The target is a DUF222 domain-containing protein from an unclassified Mycobacterium.

Target sequence: MNVSQVSQVTQKLQVARNLVAQGWIAGGHVSLGTDGLRRYCARGALNKAFFGRATSQAEMTPDDELRLAQRLLAEAMHGSVLDGSDATAIRHAISTWNDSRAGRNPKAHVLAAFDMAIAECQRLEAHAE

Starting minibinder sequence: QSPSERRRRMLAMLIAILRALKKMLKAYLRMGGLSPETEKIIRKMIMEIEDMLEDLIDAIEQA

Folding the sequences together gives this model.
Amino acid sequence: MNVSQVSQVTQKLQVARNLVAQGWIAGGHVSLGTDGLRRYCARGALNKAFFGRATSQAEMTPDDELRLAQRLLAEAMHGSVLDGSDATAIRHAISTWNDSRAGRNPKAHVLAAFDMAIAECQRLEAHAE
Amino acid sequence: QSPSERRRRMLAMLIAILRALKKMLKAYLRMGGLSPETEKIIRKMIMEIEDMLEDLIDAIEQA
């Protein structure tokens, strides 16, 4: 991927992070909170950032930028390299991790994973020429 | 209550009903013992419900 493509992935990850920061959920792509604000899971936020819609079917179509974003996020969540996993396994790993967050502040765990993915994408951006 | 507030409440009720239906369908999948064909239909219904939920949320914001 060229530097322009990697820069787009960084930007999309940042947008998705901001959506989760506004509101987080488990067990669904998008929801309406009691405060009237939208809430997103990590996967839904990424879909919203890429396609304008959290439930977008475009997620199933091959796209190098989307695949990189999803892989970086999944690897940040799991703390390991996932090179052998296909796109379906990566998406499932994101949803399963997101939905299994426990404790007082599960949003903070998801935001930390996004921050790690963004930092790695920025590192890749710096090495893309 | 204004007409727009009534409409917003009605949309929120529809969202709550669809969320409950999705939850029931997911529980049905977890029970097991369903044919592969039946599981496929239920998974498709869940996907369609999630799509409708996003449409209803959009409708509330435009109201």

All structures and effects described here are computed predictions, not measurements, and may not reflect real binding.

The modeled complex suggests that R8Q with E54A in the binder loosens binding relative to the starting design. Position 8 makes no steady contact either way, so the likelier cause is the loss of E54, on helix 2. This glutamate lies against target V30, forms a salt bridge with target R53, and hydrogen bonds to target A54 and T55. Alanine still touches the last two but cannot supply those polar bonds, and the binder shifts. The starting sequence remains the working design.

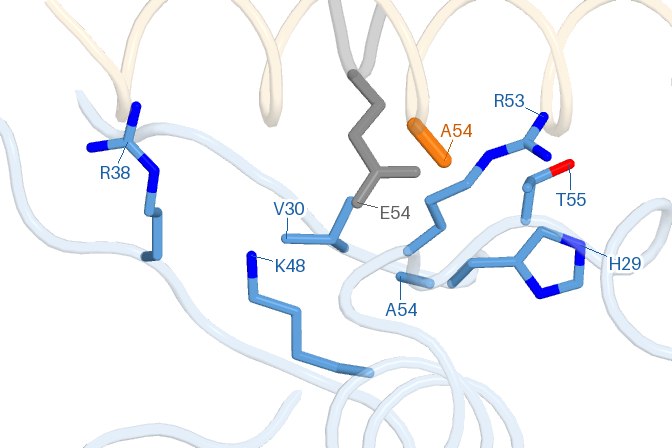
E54A near target V30, R53, A54 and T55, with the old side chain in gray, the new one in orange and target residues in blue. Throughout, dashed lines are the polar contacts of just the one model drawn; the text follows the consensus of the predictions, so the two can differ.

For the mutant with E50T and D51Y, both on helix 2, the prediction is weaker binding. T50 rests against target H29 without the glutamate's hydrogen bond. Y51 reaches target S56 and Q57 but gives up the aspartate's bonds to target R53 and T55. Helix 1 also loses hydrogen bonds to target S31 and G27. The new contacts apparently fail to cover these losses, and neither substitution is kept.

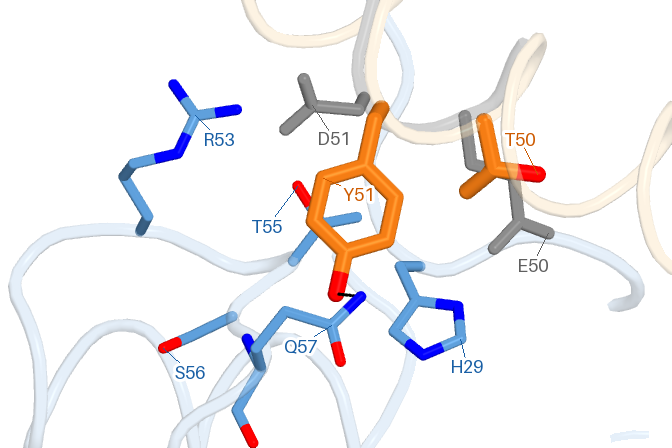
D51Y and E50T beside target H29, R53, T55, S56 and Q57.

D55R in the binder is expected to leave affinity about the same. A salt bridge from helix 2 to target R53 gives way to contact between like charges, and binder D51 loses hydrogen bonds. The contacts do not explain this tolerance, but it suggests that the bridge is dispensable. The working design keeps D55.

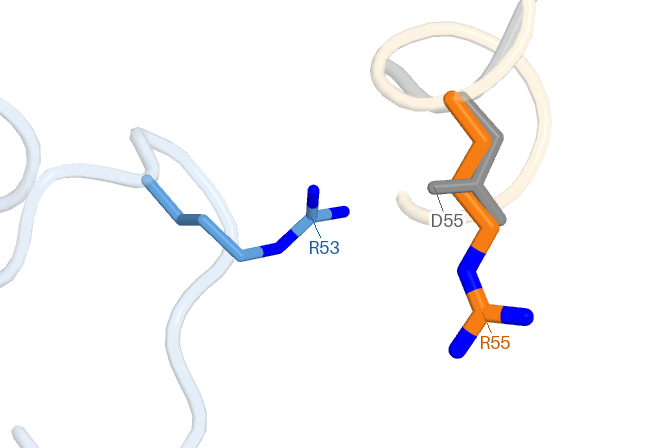
D55R next to target R53.

Modeling suggests that R8M with E54Y greatly loosens binding. The mutant cannot be placed reliably on the target, so there are no new contacts to read. Binder R8 has no steady contact to lose, whereas a bulky, neutral ring plausibly fits poorly where E54 meets target R53 and the neighboring backbone. The pair is discarded.

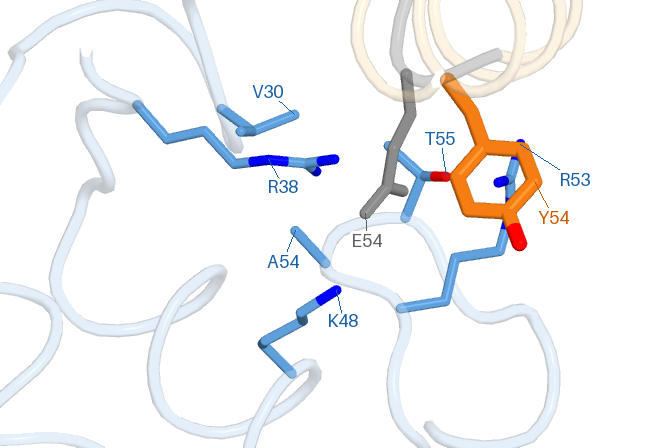
E54Y laid onto the working design's pose, near target V30, R53, A54 and T55.

With E54Q and E61I, the binder is predicted to bind far worse, and no dependable arrangement of the complex emerges. Glutamine preserves roughly the shape of E54 but not its charge, while isoleucine removes the acid that pairs the end of helix 2 with target R38. Losing negative charge opposite the target's arginines is a reasonable explanation, though the effects cannot be separated. Both glutamates stay.

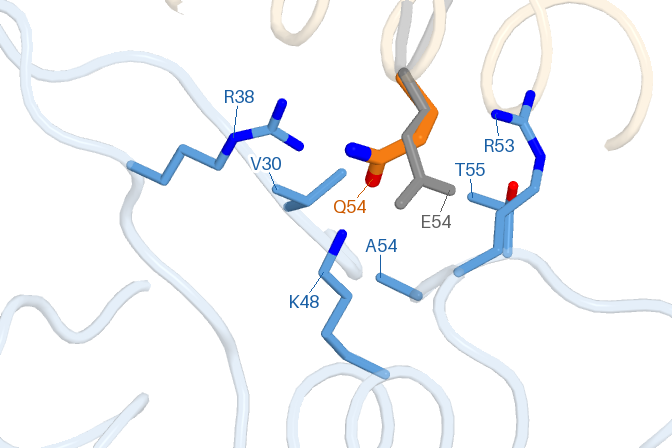
E54Q overlaid on the working design's pose, among target V30, R38, R53 and T55.

D55Q with D58Y is expected to lower affinity sharply, and the binder's position is again uncertain. In the working design, which stays as it is, both aspartates pair with target R53, and D58 also pairs with target R38. Since binder position 55 tolerates even arginine, suspicion falls mainly on replacing D58 with a large, uncharged side chain.

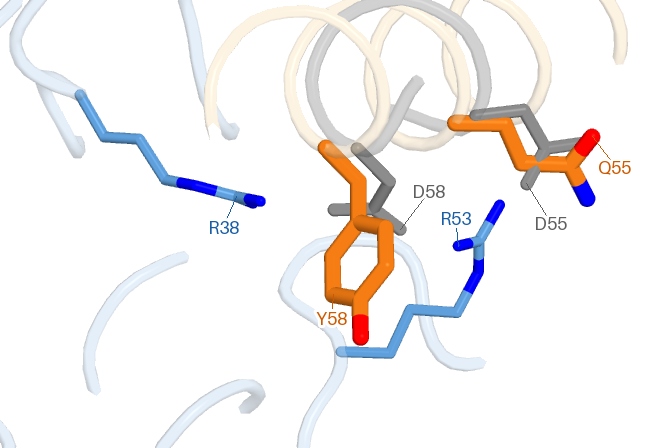
D58Y and D55Q laid onto the working design's pose, with target R38 and R53.

The modeled complex suggests that D51E alone tightens binding. The longer side chain trades the salt bridge with target R53 and the hydrogen bond to target T55 for a hydrogen bond to target Q57, while its backbone still bonds to R53. Binder E50 also settles against target G28 and bonds to the backbone of target H29. The extra reach may help the helix sit better along these loops. This mutant becomes the working design.

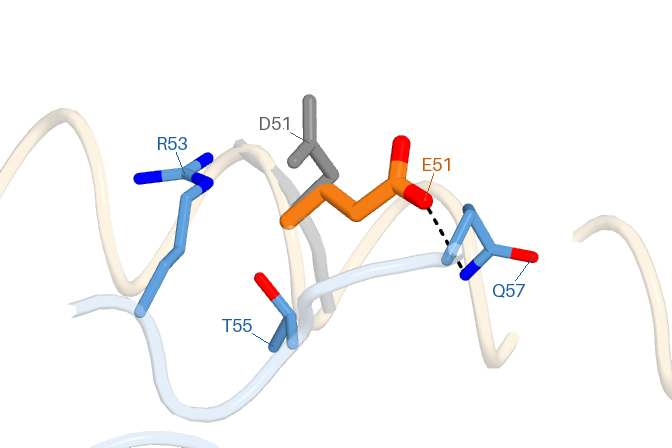
D51E with target R53, T55 and Q57.

The prediction for M47L with E54S is much weaker binding, with no trustworthy placement on the target. In the working design, M47 on helix 2 leans against target Q57, so its replacement may matter. Serine is also uncharged and probably too short to reproduce the bonds of E54 to target R53, A54 and T55. Neither is carried forward.

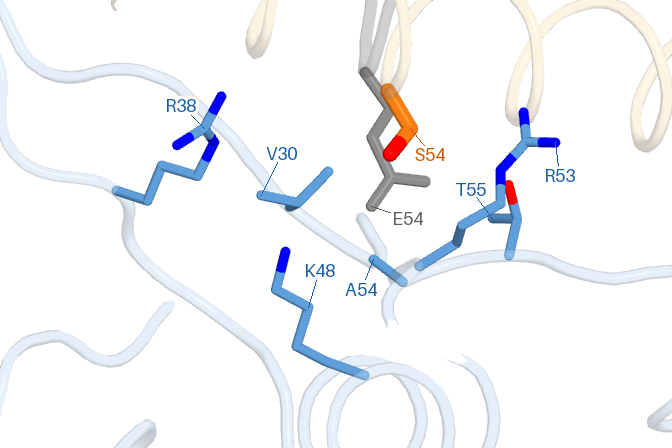
E54S amid target V30, R38, R53, A54 and T55.

E50D with L53I, both on helix 2, is expected to raise affinity. D50 retains the hydrogen bonds to the side chain and backbone of target H29, while I53 grazes target V30 and S31, where leucine makes no steady contact. Binder R19 and E51 gain contact with target S31 and T55, respectively. A snugger fit may be responsible, though neither substitution can take sole credit. Both enter the working design.

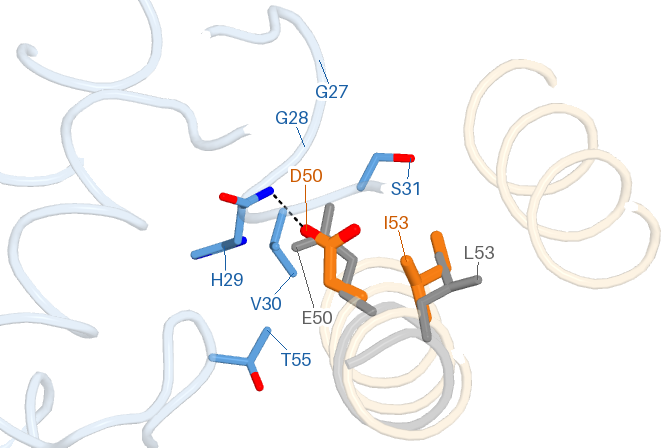
E50D and L53I alongside target G28, H29, V30 and S31.

The model suggests that A16R with R19D, on helix 1, tightens binding. Position 16 has no steady target contact before or after. R19 lies against target I25 and S31, whereas D19 hydrogen bonds to S31, and binder K26 now meets target G27. A short hydrogen bond acceptor may suit the serine better than a long cation, although A16R could contribute indirectly. The working design takes both.

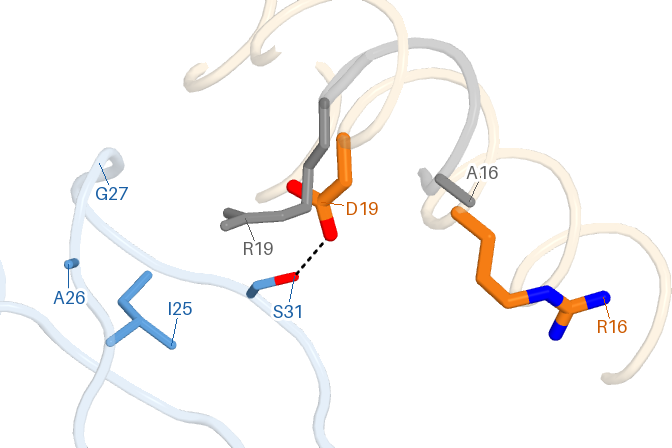
R19D and A16R with target I25, A26, G27 and S31.

The mutant combining D19N, E51S and I57S is predicted to bind far worse. N19 only brushes target S31, without the hydrogen bond. S51 bonds to target R53 but lets go of target T55 and Q57. On helix 2, I57 nestles among target S31, L32 and R38, and serine retains only R38. The loss of nonpolar bulk there plausibly adds to the other losses, and the mutant is dropped.

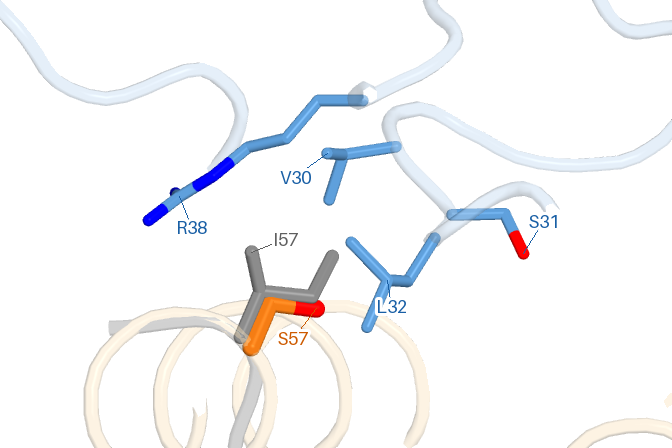
I57S facing target V30, S31, L32 and R38.

D19E with E54K is expected to lower affinity greatly, and the model cannot settle on a bound position. Lysine puts a positive charge where E54 pairs with target R53, so repulsion is a likely contributor. Lengthening binder D19 may also disturb its bond to target S31. The working design is unchanged.

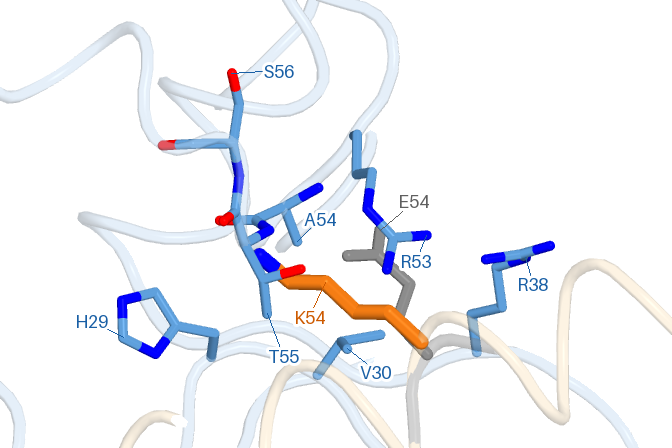
E54K superimposed on the working design's pose, near target V30, R53, A54 and T55.

The modeled complex suggests that K26N, E51T and E54N together loosen binding greatly. N26 adds a hydrogen bond to the backbone of target G27, and T51 bonds to target T55 in place of R53 and Q57. N54 still touches target V30 and R53, but the salt bridge and the bonds to target A54 and T55 disappear. That loss probably outweighs any gains, and the set is not adopted.

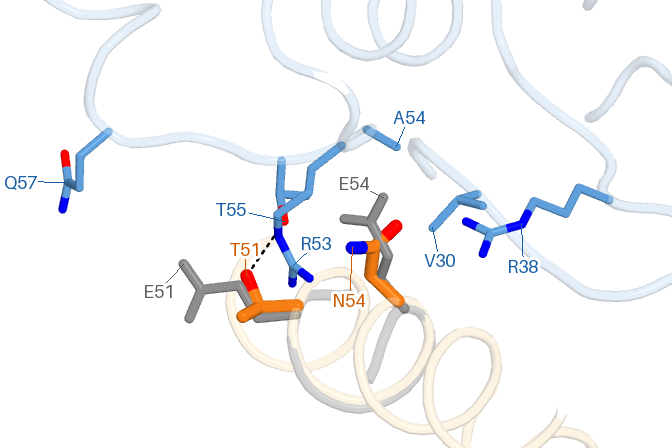
E54N and E51T with target V30, R53, A54, T55 and Q57.

For D19S, I60V and E61N together, the prediction is weaker binding. Near the end of helix 2, V60 makes fuller contact with target L32 than isoleucine does. However, S19 loses the hydrogen bond to target S31, and N61 only skims target R38, with no salt bridge. The two acids seem to be worth more than the added packing, so the working design stands.

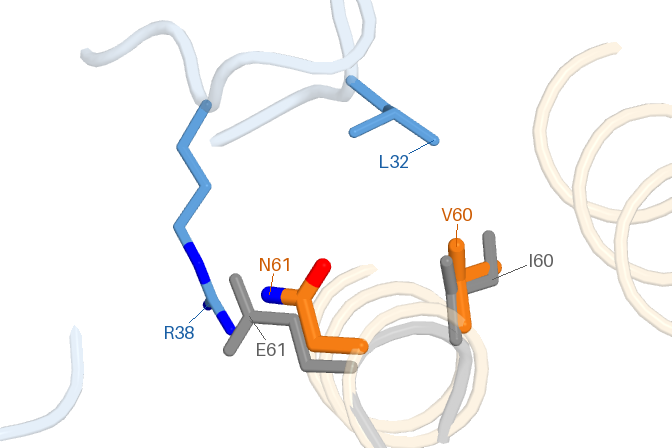
E61N and I60V beside target L32 and R38.

E54D with E61K is expected to reduce affinity sharply. D54 forms salt bridges with target R38 and R53 but lacks the hydrogen bonds to target A54 and T55. K61 exchanges the bridge to target R38 for a bond to the backbone of target G36. Charge alone may therefore be insufficient at binder position 54, although the charge reversal at 61 could share the blame. Neither is kept.

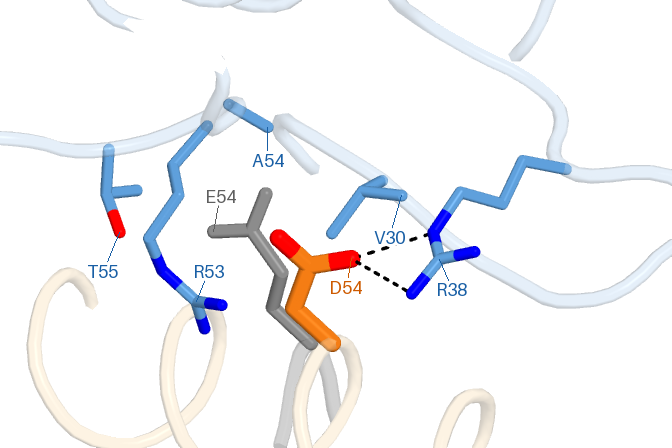
E54D among target V30, R38, R53, A54 and T55.

Modeling suggests that K22R, K26N and E51V together tighten binding. On helix 1, K22 bonds to the backbone of target G27, whereas R22 lies along target G28 and bonds to the backbone of target V30. N26 now bonds to the G27 backbone, where K26 only makes contact. V51 stays against target T55 without the glutamate's hydrogen bonds, and binder I53 closes in on target V30. Glycines leave the backbone accessible, which may explain why polar side chains suit this stretch. All three substitutions join the working design, their separate contributions unresolved.

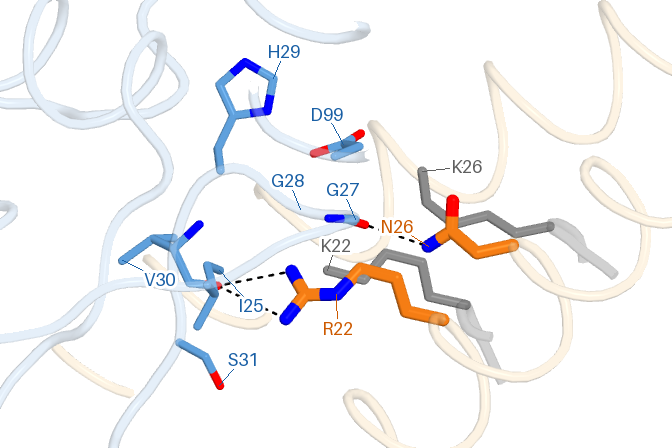
K22R and K26N along target G27, G28, H29 and V30.

The mutant carrying K23A, D55N and I57L is predicted to bind about as well as the working design. Position 23 has no steady contact in either form. N55 replaces the salt bridge to target R53 with a hydrogen bond, and L57 preserves contact with target S31, L32 and R38 while adding V30. Another nonpolar side chain of the same size apparently serves here, but without a gain nothing is carried forward.

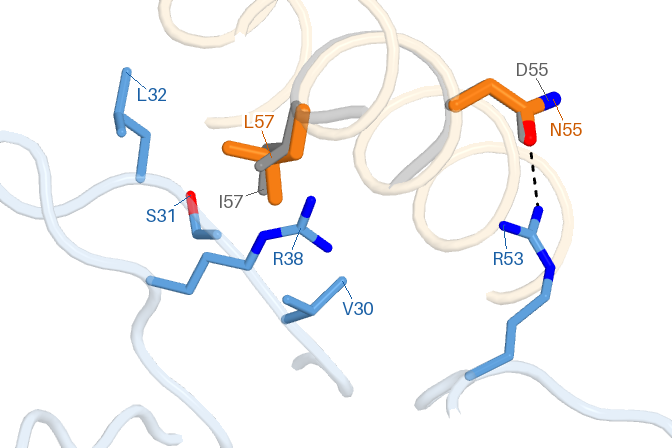
I57L and D55N with target V30, S31, L32, R38 and R53.

A12V with M45R is expected to leave affinity essentially intact. Neither original residue contacts the target steadily. V12, on helix 1, just reaches target L32, while R45, on helix 2, finds no lasting partner. Both are probably too peripheral to matter much, and the working design stays the same.

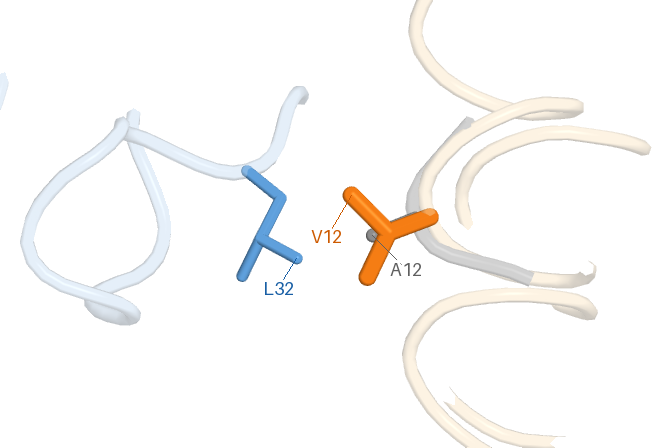
A12V near target L32.

The best design overall is thus the one produced by K22R, K26N and E51V. Relative to the start it carries A16R, R19D, K22R, K26N, E50D, D51V and L53I, and it is predicted to bind far better, with a confidently modeled interface.

Final sequence: QSPSERRRRMLAMLIRILDALRKMLNAYLRMGGLSPETEKIIRKMIMEIDVMIEDLIDAIEQA

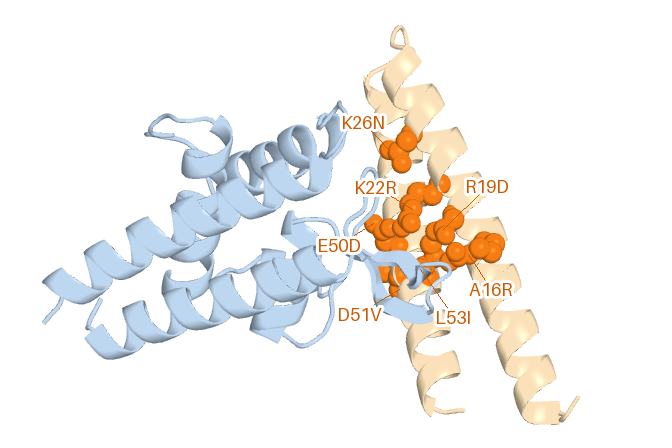
The whole final complex, with the target in pale blue, the binder in pale orange and side chains that differ from the start as orange spheres.

The predictions favor a binder that presents an acidic face of helix 2 to target R38 and R53. Its center appears to be binder E54, which has both the charge to pair with target R53 and the length to bond to target A54 and T55. Every mutant replacing it is predicted to bind worse, usually far worse, although each also carries another substitution. Binder D58 and E61 look worth keeping as acids, with the same caveat, while position 55 tolerates a neutral or even positive side chain.

Around that center, the favored binder has a sizeable nonpolar residue, isoleucine or leucine, at 57 against target L32, an isoleucine at 53 against target V30, and an aspartate at 50 bonding to target H29. Binder position 51 does not seem to need a charge: glutamate improves on aspartate, yet valine serves in the best combination. On helix 1, the predictions favor hydrogen bonding side chains, with D19 facing target S31, and R22 and N26 facing the backbone of target V30 and G27.

They argue against shortening, neutralizing or reversing the charge of binder E54, and against combinations that remove the acids at 19, 58 or 61, put serine at 57, or pair threonine at 50 with tyrosine at 51. The substitutions tried at peripheral binder positions 12, 23 and 45 bring no predicted benefit.